Engineer: The target is the 23S rRNA (pseudouridine(1915)-N(3))-methyltransferase RlmH from Galactobacillus timonensis.

Target sequence: MIRIISCGRLKEKWMREGIAEYMKRIMPYEKIEMVEVDDEPAPQTNSDAENQQVKKIEGERLLRQIKPQEYVILLDLAGKEMDSIAFSGMLSDLHAHGCSRIDFVIGGSLGVSPDLIHRADYRWKLSVNTFPHTLCRILVLEQIYRAHRILAHEPYHK

Starting binder: SSEAAREFEAWLRRQLAQTRRQLARAERELAEVEASGGVSPDGLTPAELRRKRARLQRYIAMYKAQIAEGRENYFAGSVMWRLLRQMLGLN

The two are predicted to dock like this:
């Protein structure tokens, strides 16, 4: 089972419809769940202290959704990249070694807290250097779907 | 829905405008670094700035192509998936 645990609510209908379509595509392969926690308003100032406090609060909300035995993949710009074949291998290995629940954690627009980094079992950098943060959930879902197509030896990955 | 299609087009136009501003900044920084022989304020070399410029140019072309396909193609699924695959560098 996979959970996508993200900070902030998607208000735009086109993004919610895109996520729903990916959820439908993934469900034949693996049970998947979307979990959202409330974000904090971004500060209007350039204060590092206010930014760190926002990240800390958001990180605490995300961590409350995670149990100690769950495998945590944190989306992190400072993390490690994987190509789609390596990612599919990671998911396969986790399932083979009895990881029954895998949590993908996506922080808010200001980034990830130190507490999230310490909890993470893997820090994952998506292979895109710059993309709108609001797309991060959909991009993760695309990679999950692609991984399942690879593992099933089905045509999708080129 | 027609509301979702309008929202997606509005989002694309915002991304296009923002990416054009980023490209203009990257081009100014590249010209300054090439003239001075230094690095950008963010520590980027001329080669790194050229790669950034090329990436921003590709994103601009991608957003323009999506806008040109129009709203009626939004729910084909292929429009959104094509955009996402391009952002991930996948086919």
């Amino acid at each position: 089972m996979i959970r996508i645990i993200s900070c902030g609510r998607l208000k735009e209908k086109w993004m919610r419809e895109g996520i729903a379509e990916y959820m439908k595509r993934i469900m034949p392969y693996e049970k998947i769940e979307m979990v959202e926690v409330d974000d904090e308003p971004a500060p209007q100032t350039n204060s590092d202290a206010e930014n760190q406090q926002v990240k800390k609060i958001e990180g605490e909300r995300l961590l409350r959704q995670i149990k100690p035995q769950e495998y945590v993949i944190l989306l992190d710009l400072a993390g490690k990249e994987m190509d789609s074949i390596a990612f599919s291998g990671m998911l396969s290995d986790l399932h083979a070694h009895g990881c029954s629940r895998i949590d993908f954690v996506i922080g808010g627009s200001l980034g990830v807290s130190p507490d999230l980094i310490h909890r993470a079992d893997y820090r994952w950098k998506l292979s895109v250097n710059t993309f709108p943060h609001t797309l991060c959930r959909i991009l993760v879902l695309e990679q999950i779907y692609r991984a399942h197509r690879i593992l099933a030896h089905e045509p999708y990955h080129k | 829905s027609s509301e979702a299609a309008r929202e997606f087009e509005a989002w694309l136009r915002r991304q296009l405008a923002q990416t054009r501003r980023q490209l203009a900044r990257a081009e100014r920084e590249l010209a300054e670094v090439e003239a001075s022989g230094g690095v950008s304020p963010d520590g980027l070399t001329p080669a790194e700035l050229r790669r950034k410029r090329a990436r921003l140019q590709r994103y601009i072309a991608m957003y323009k192509a999506q806008i040109a396909e129009g709203r009626e193609n939004y729910f084909a699924g292929s429009v959104m998936w094509r955009l996402l695959r391009q952002m991930l560098g996948l086919n």

Analyst: All structures and binding outcomes here are computed predictions, not laboratory measurements.

Engineer: The first variant makes the binder replacements p.Ala4Asp, p.Glu7Ser, p.Trp81Phe and p.Arg85Ala. What do the original residues touch?

Analyst: Ala4 and Glu7 lie against target residues 12–14, Trp81 hydrogen-bonds to target Tyr22, and Arg85 sits near the target's like-charged Arg146. Predicted binding is weaker, with no reliable pose. Losing the Trp81 hydrogen bond may contribute, but the four effects cannot be separated.

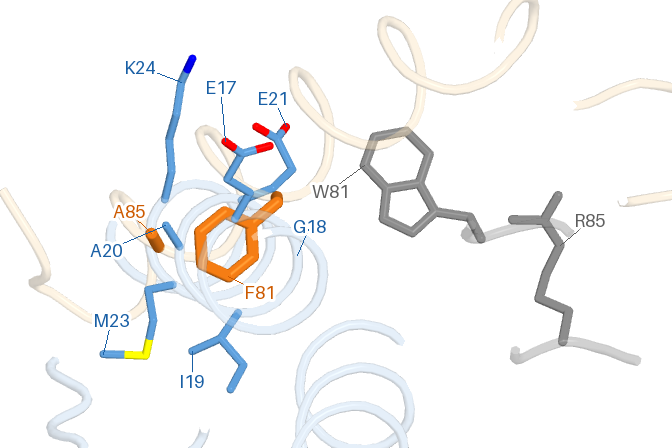
Replacements p.Trp81Phe and p.Arg85Ala on the earlier pose near target Glu17 and Glu21, with old side chains gray, new ones orange and target residues blue. Each close-up shows one of several predicted models, with close polar atoms joined by dashes; the text follows the consensus of the predictions, so the two can differ.

Engineer: What about p.Gln15Leu, p.Phe75Ala, p.Leu84Arg and p.Arg85Ile?

Analyst: Gln15 grazes target Pro132, Phe75 rests on target Glu17, and Leu84 nestles against target Tyr22, Ile138 and Leu139. The set scores below the parent sequence, still the starting binder. Its placement is uncertain, though arginine plausibly suits that greasy patch poorly.

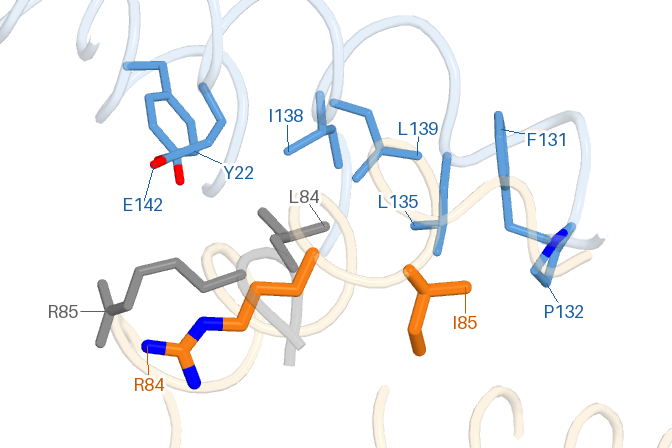
Replacements p.Leu84Arg and p.Arg85Ile on the earlier pose, with target Tyr22, Ile138 and Leu139.

Engineer: And p.Glu7Gln, p.Gln15Ala, p.Tyr63Glu and p.Leu88Phe?

Analyst: Glu7 hydrogen-bonds to the target's Lys13 backbone, Gln15 and Tyr63 brush target Pro132, and Leu88 meets target Leu139, Glu142 and Gln143. The modelled interaction gets weaker. Without a dependable pose, crowding by Phe88 is only a guess.

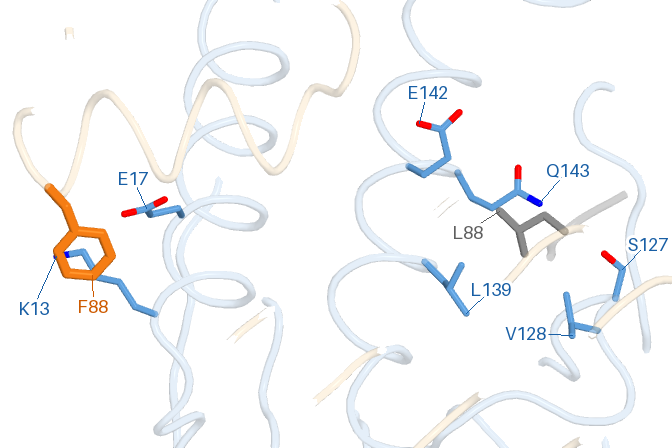
Replacement p.Leu88Phe on the earlier pose, with target Leu139, Glu142 and Gln143.

Engineer: How do p.Phe8Asn, p.Trp11Leu, p.Met87Tyr and p.Leu90Trp fare?

Analyst: Phe8 and Trp11 both contact target Trp14, Met87 touches target Phe131 and Leu135, and Leu90 leans on target Arg146. The combination is computed to be unfavorable and yields no clear pose. Disturbing several nonpolar contacts at once may be the cause.

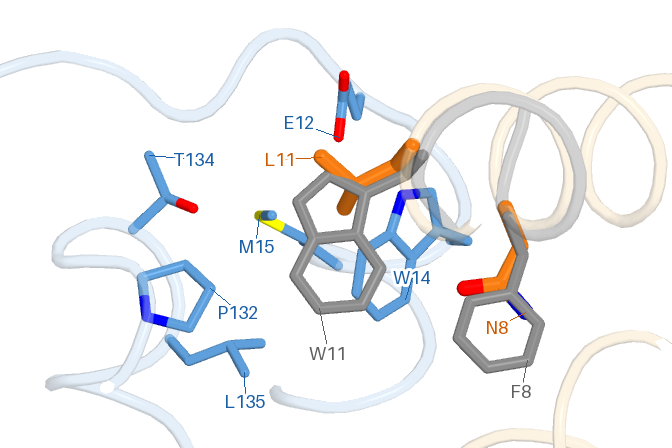
Replacements p.Trp11Leu and p.Phe8Asn on the earlier pose, with target Trp14, Met15 and Pro132.

Engineer: What does p.Gly77Phe do alone?

Analyst: Gly77, in the binder's third helix, has no lasting target contact. The replacement is predicted to weaken binding, and the pose is unresolved. Perhaps the ring lacks room, with the binder's bulky Trp81 one turn away.

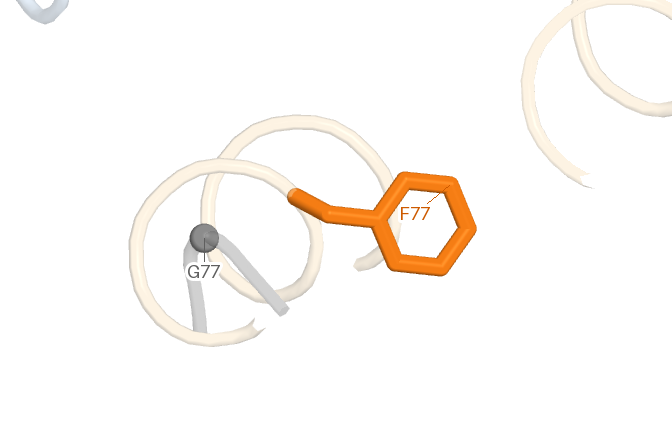
Replacement p.Gly77Phe, with no target residue close enough to draw.

Engineer: And p.Tyr59Asn?

Analyst: Tyr59, in the second helix, hydrogen-bonds to the backbone of target Thr130. Predicted binding is stronger, so this becomes the parent sequence. Asn59 only skims target Phe131, and the binder shifts, losing contacts at its Leu84 and Met87. The contacts don't explain the gain, though a smaller side chain may let the binder settle differently.

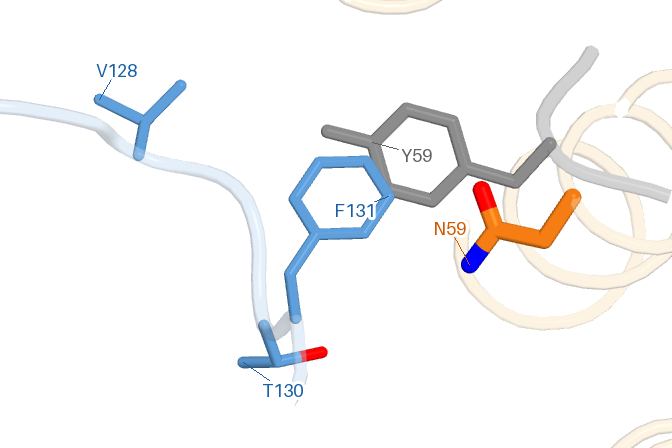
Replacement p.Tyr59Asn, with target Val128, Thr130 and Phe131.

Engineer: With Asn59 in place, what does p.Gly77Phe do?

Analyst: Gly77 still makes no persistent contact. The variant scores far below the parent sequence, with no trustworthy pose. Trp81 remains next door in the binder, so crowding is again possible.

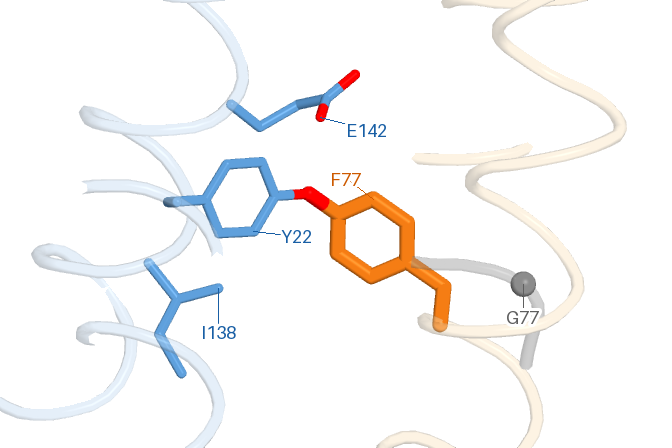
Replacement p.Gly77Phe, with target Tyr22, Ile138 and Glu142.

Engineer: Next come p.Glu7Ala, p.Phe8Val and p.Arg85Asn.

Analyst: Glu7 bonds to the target's Lys13 backbone, and Phe8 touches target Trp14. Glu7 and Arg85 also sit near like charges, target Glu12 and Arg146. The modelled interaction gets much weaker, and no pose is convincing. Any relief from repulsion may be outweighed by losing the hydrogen bond and aromatic packing.

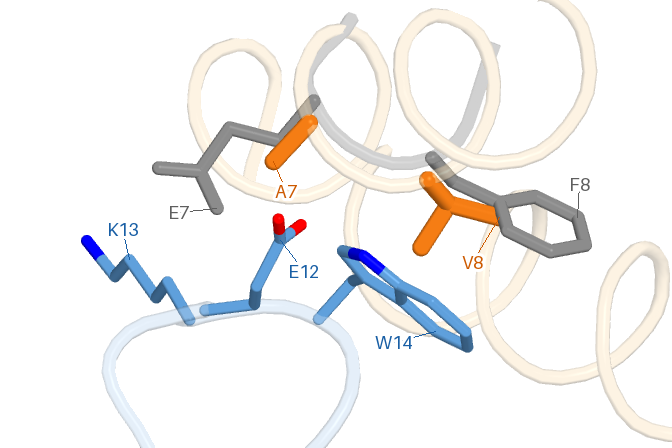
Replacements p.Glu7Ala and p.Phe8Val on the earlier pose, with target Glu12, Lys13 and Trp14.

Engineer: What about p.Ala4Thr, p.Phe8Leu and p.Ala35Glu?

Analyst: Ala4 and Phe8 rest against target Trp14, while Ala35 has no regular contact. These are predicted to weaken binding. The placement is doubtful, but the target's indole may prefer a small neighbor at binder position 4 and a ring at 8.

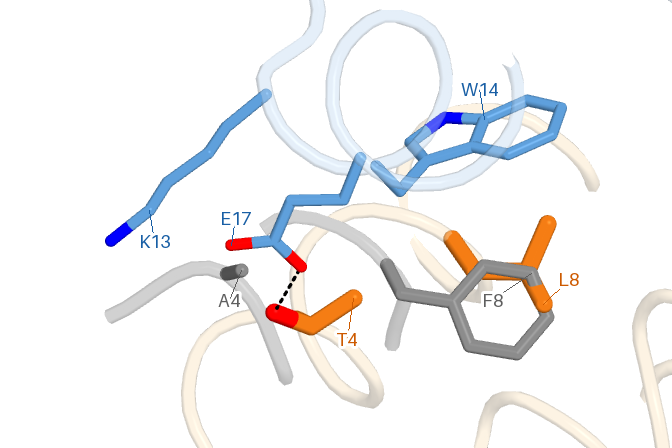
Replacements p.Ala4Thr and p.Phe8Leu, with target Lys13, Trp14 and Glu17.

Engineer: And p.Trp11Phe, p.Asn59Asp, p.Tyr74Phe and p.Ala76Thr?

Analyst: Trp11 spans target Glu12, Trp14, Met15 and Pro132, and Tyr74 touches target Trp14 and hydrogen-bonds to target Glu17. Asn59 and Ala76 graze target Phe131 and Arg25, respectively. Predicted binding is much weaker. Phenylalanine cannot make Tyr74's hydroxyl bond, but with no settled pose the cause stays open.

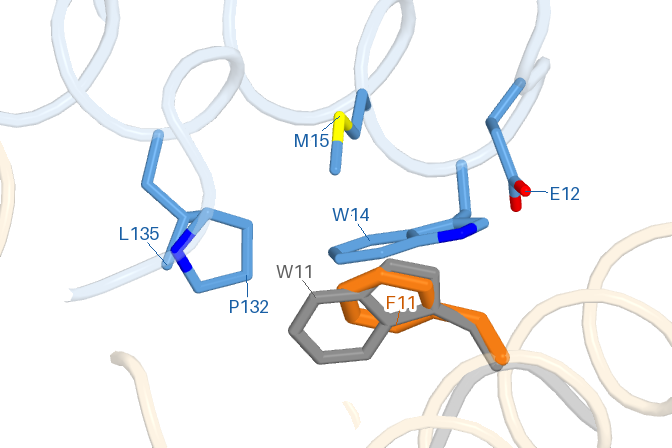
Replacement p.Trp11Phe on the earlier pose, with target Glu12, Trp14, Met15 and Pro132.

Engineer: What happens with p.Trp11Leu by itself?

Analyst: Trp11, in the first helix, covers those same four target residues. The replacement is computed to be strongly unfavorable, leaving no credible pose. This parent sequence may depend on the large ring's broad contact.

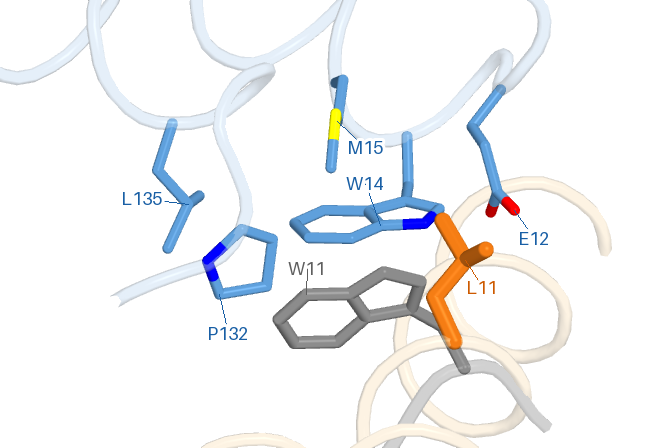
Replacement p.Trp11Leu on the earlier pose, with target Trp14, Met15, Pro132 and Leu135.

Engineer: How about p.Val33Ala, p.Tyr74Pro, p.Gly77Phe and p.Trp81Ala?

Analyst: Val33 and Gly77 lack stable contacts, and Tyr74 holds target Trp14 and Glu17. Trp81 bonds to target Tyr22 and lies against target Ile138, Leu139 and Glu142. The variant scores far above the parent sequence, and all four replacements carry forward.

The binder shifts, and Phe77 now lies against target Glu21, Tyr22 and Arg25. Ala81 makes only light contact, while Pro74 and Ala33 make nothing lasting. Shrinking position 81 may make room for Phe77, which would fit its earlier losses beside Trp81, though no variant isolates the pair.

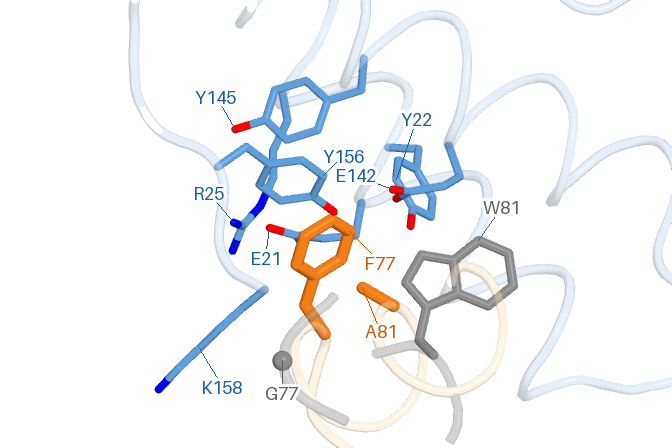
Replacements p.Trp81Ala and p.Gly77Phe, with the old binder laid onto the new pose near target Glu21, Tyr22 and Arg25.

Engineer: On that background, what about p.Trp11Leu, p.Gln18Glu and p.Gly70Val?

Analyst: Trp11 contacts target Trp14, Met15, Pro132 and Leu135, while Gln18 and Gly70 have no steady partner. The modelled interaction gets much stronger, making this the parent sequence.

Leu11 keeps target Trp14 and Leu135, binder Glu7 gains packing against target Glu12 and Trp14, and binder Gln15 reaches target Pro132. Since leucine alone scored far lower earlier, it may need the shifted pose or its companions. Neither Glu18 nor Val70 holds the target, but replacing glycine could stabilize the second helix.

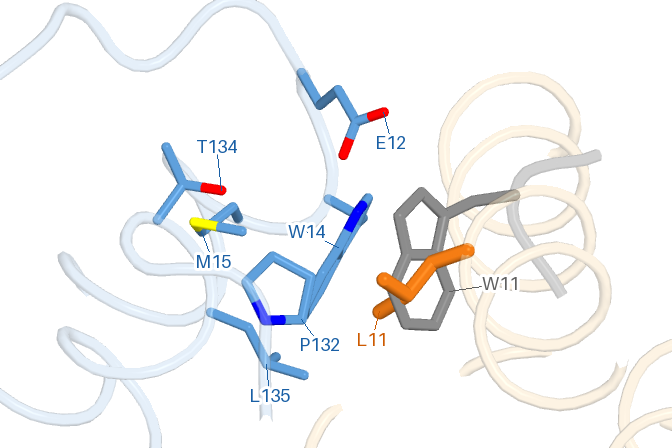
Replacement p.Trp11Leu, with target Trp14, Pro132 and Leu135.

Engineer: What does p.Met87Val do?

Analyst: Met87 touches target Phe131, and its backbone hydrogen-bonds to target Asn129. The replacement is predicted to weaken binding greatly. Val87 keeps both contacts and adds target Ser127 and Leu139. However, binder Leu11 loses target Trp14, and binder Gln22 and Arg55 lose hydrogen bonds to target Thr130 and Asn129. The short, branched side chain may reseat the binder, costing more than its new contacts repay.

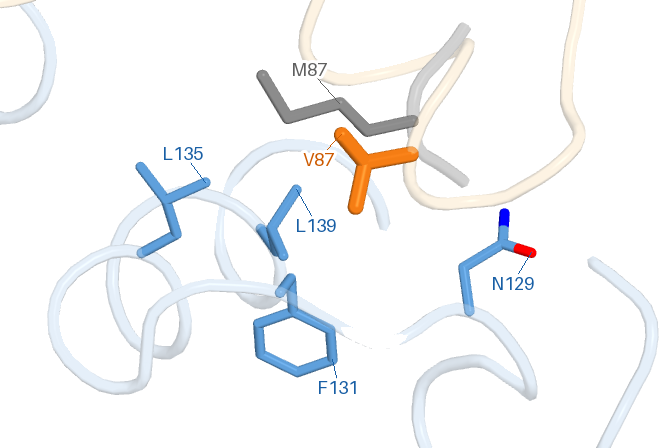
Replacement p.Met87Val, with target Asn129, Phe131 and Leu139.

Engineer: And p.Asn59Gln, p.Leu84Phe and p.Leu88Phe?

Analyst: Asn59 now hydrogen-bonds to target Asn129. Leu84 meets target Ile138 and Leu139, and Leu88 meets target Leu126, Leu139 and Gln143. Predicted binding is far weaker, with no well-defined pose. All three side chains grow, so they may overfill a snug fit.

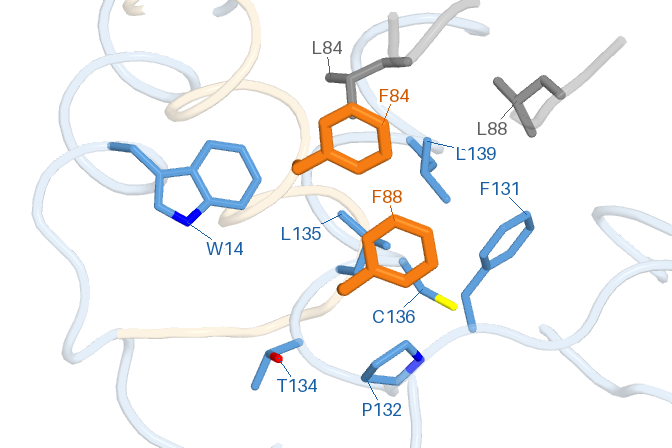
Replacements p.Leu88Phe and p.Leu84Phe on the earlier pose, with target Phe131, Leu135 and Leu139.

Engineer: Which design is best overall?

Analyst: It carries p.Trp11Leu, p.Gln18Glu, p.Val33Ala, p.Tyr59Asn, p.Gly70Val, p.Tyr74Pro, p.Gly77Phe and p.Trp81Ala. It scores far above the start, and its modelled interface is confident.

Final binder: SSEAAREFEALLRRQLAETRRQLARAERELAEAEASGGVSPDGLTPAELRRKRARLQRNIAMYKAQIAEVRENPFAFSVMARLLRQMLGLN

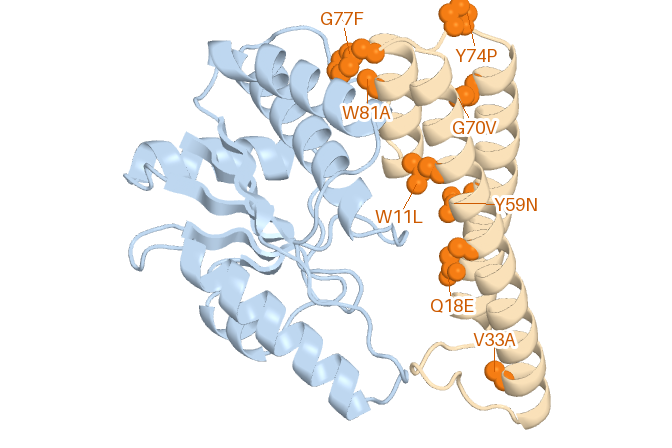
The final complex, with the target pale blue, the binder pale orange and side chains differing from the start as orange spheres.

Engineer: What does this target want from a binder?

Analyst: The predictions favor nonpolar cover for two patches. Binder Ala4, Phe8, Leu11 and Met80 surround target Trp14, while binder Leu84, Met87 and Leu88 cover the target's Phe131, Ile138 and Leu139. They also favor an aromatic at binder position 77, facing target Tyr22, alongside a small residue at 81.

Polar anchors complete the modelled interface. Binder Glu7 bonds to the target's Lys13 and Trp14 backbone, and binder Arg14 pairs with target Glu12. Binder Gln22, Arg55 and the compact Asn59 bond to the target's Asn129–Thr130 loop.

The predictions argue against valine at binder position 87, Phe77 alongside Trp81, and assuming that Leu11 suits every background. More tentatively, since these changes came only in groups, avoid losing the ring at 8, putting charge at 84, or enlarging 84 and 88.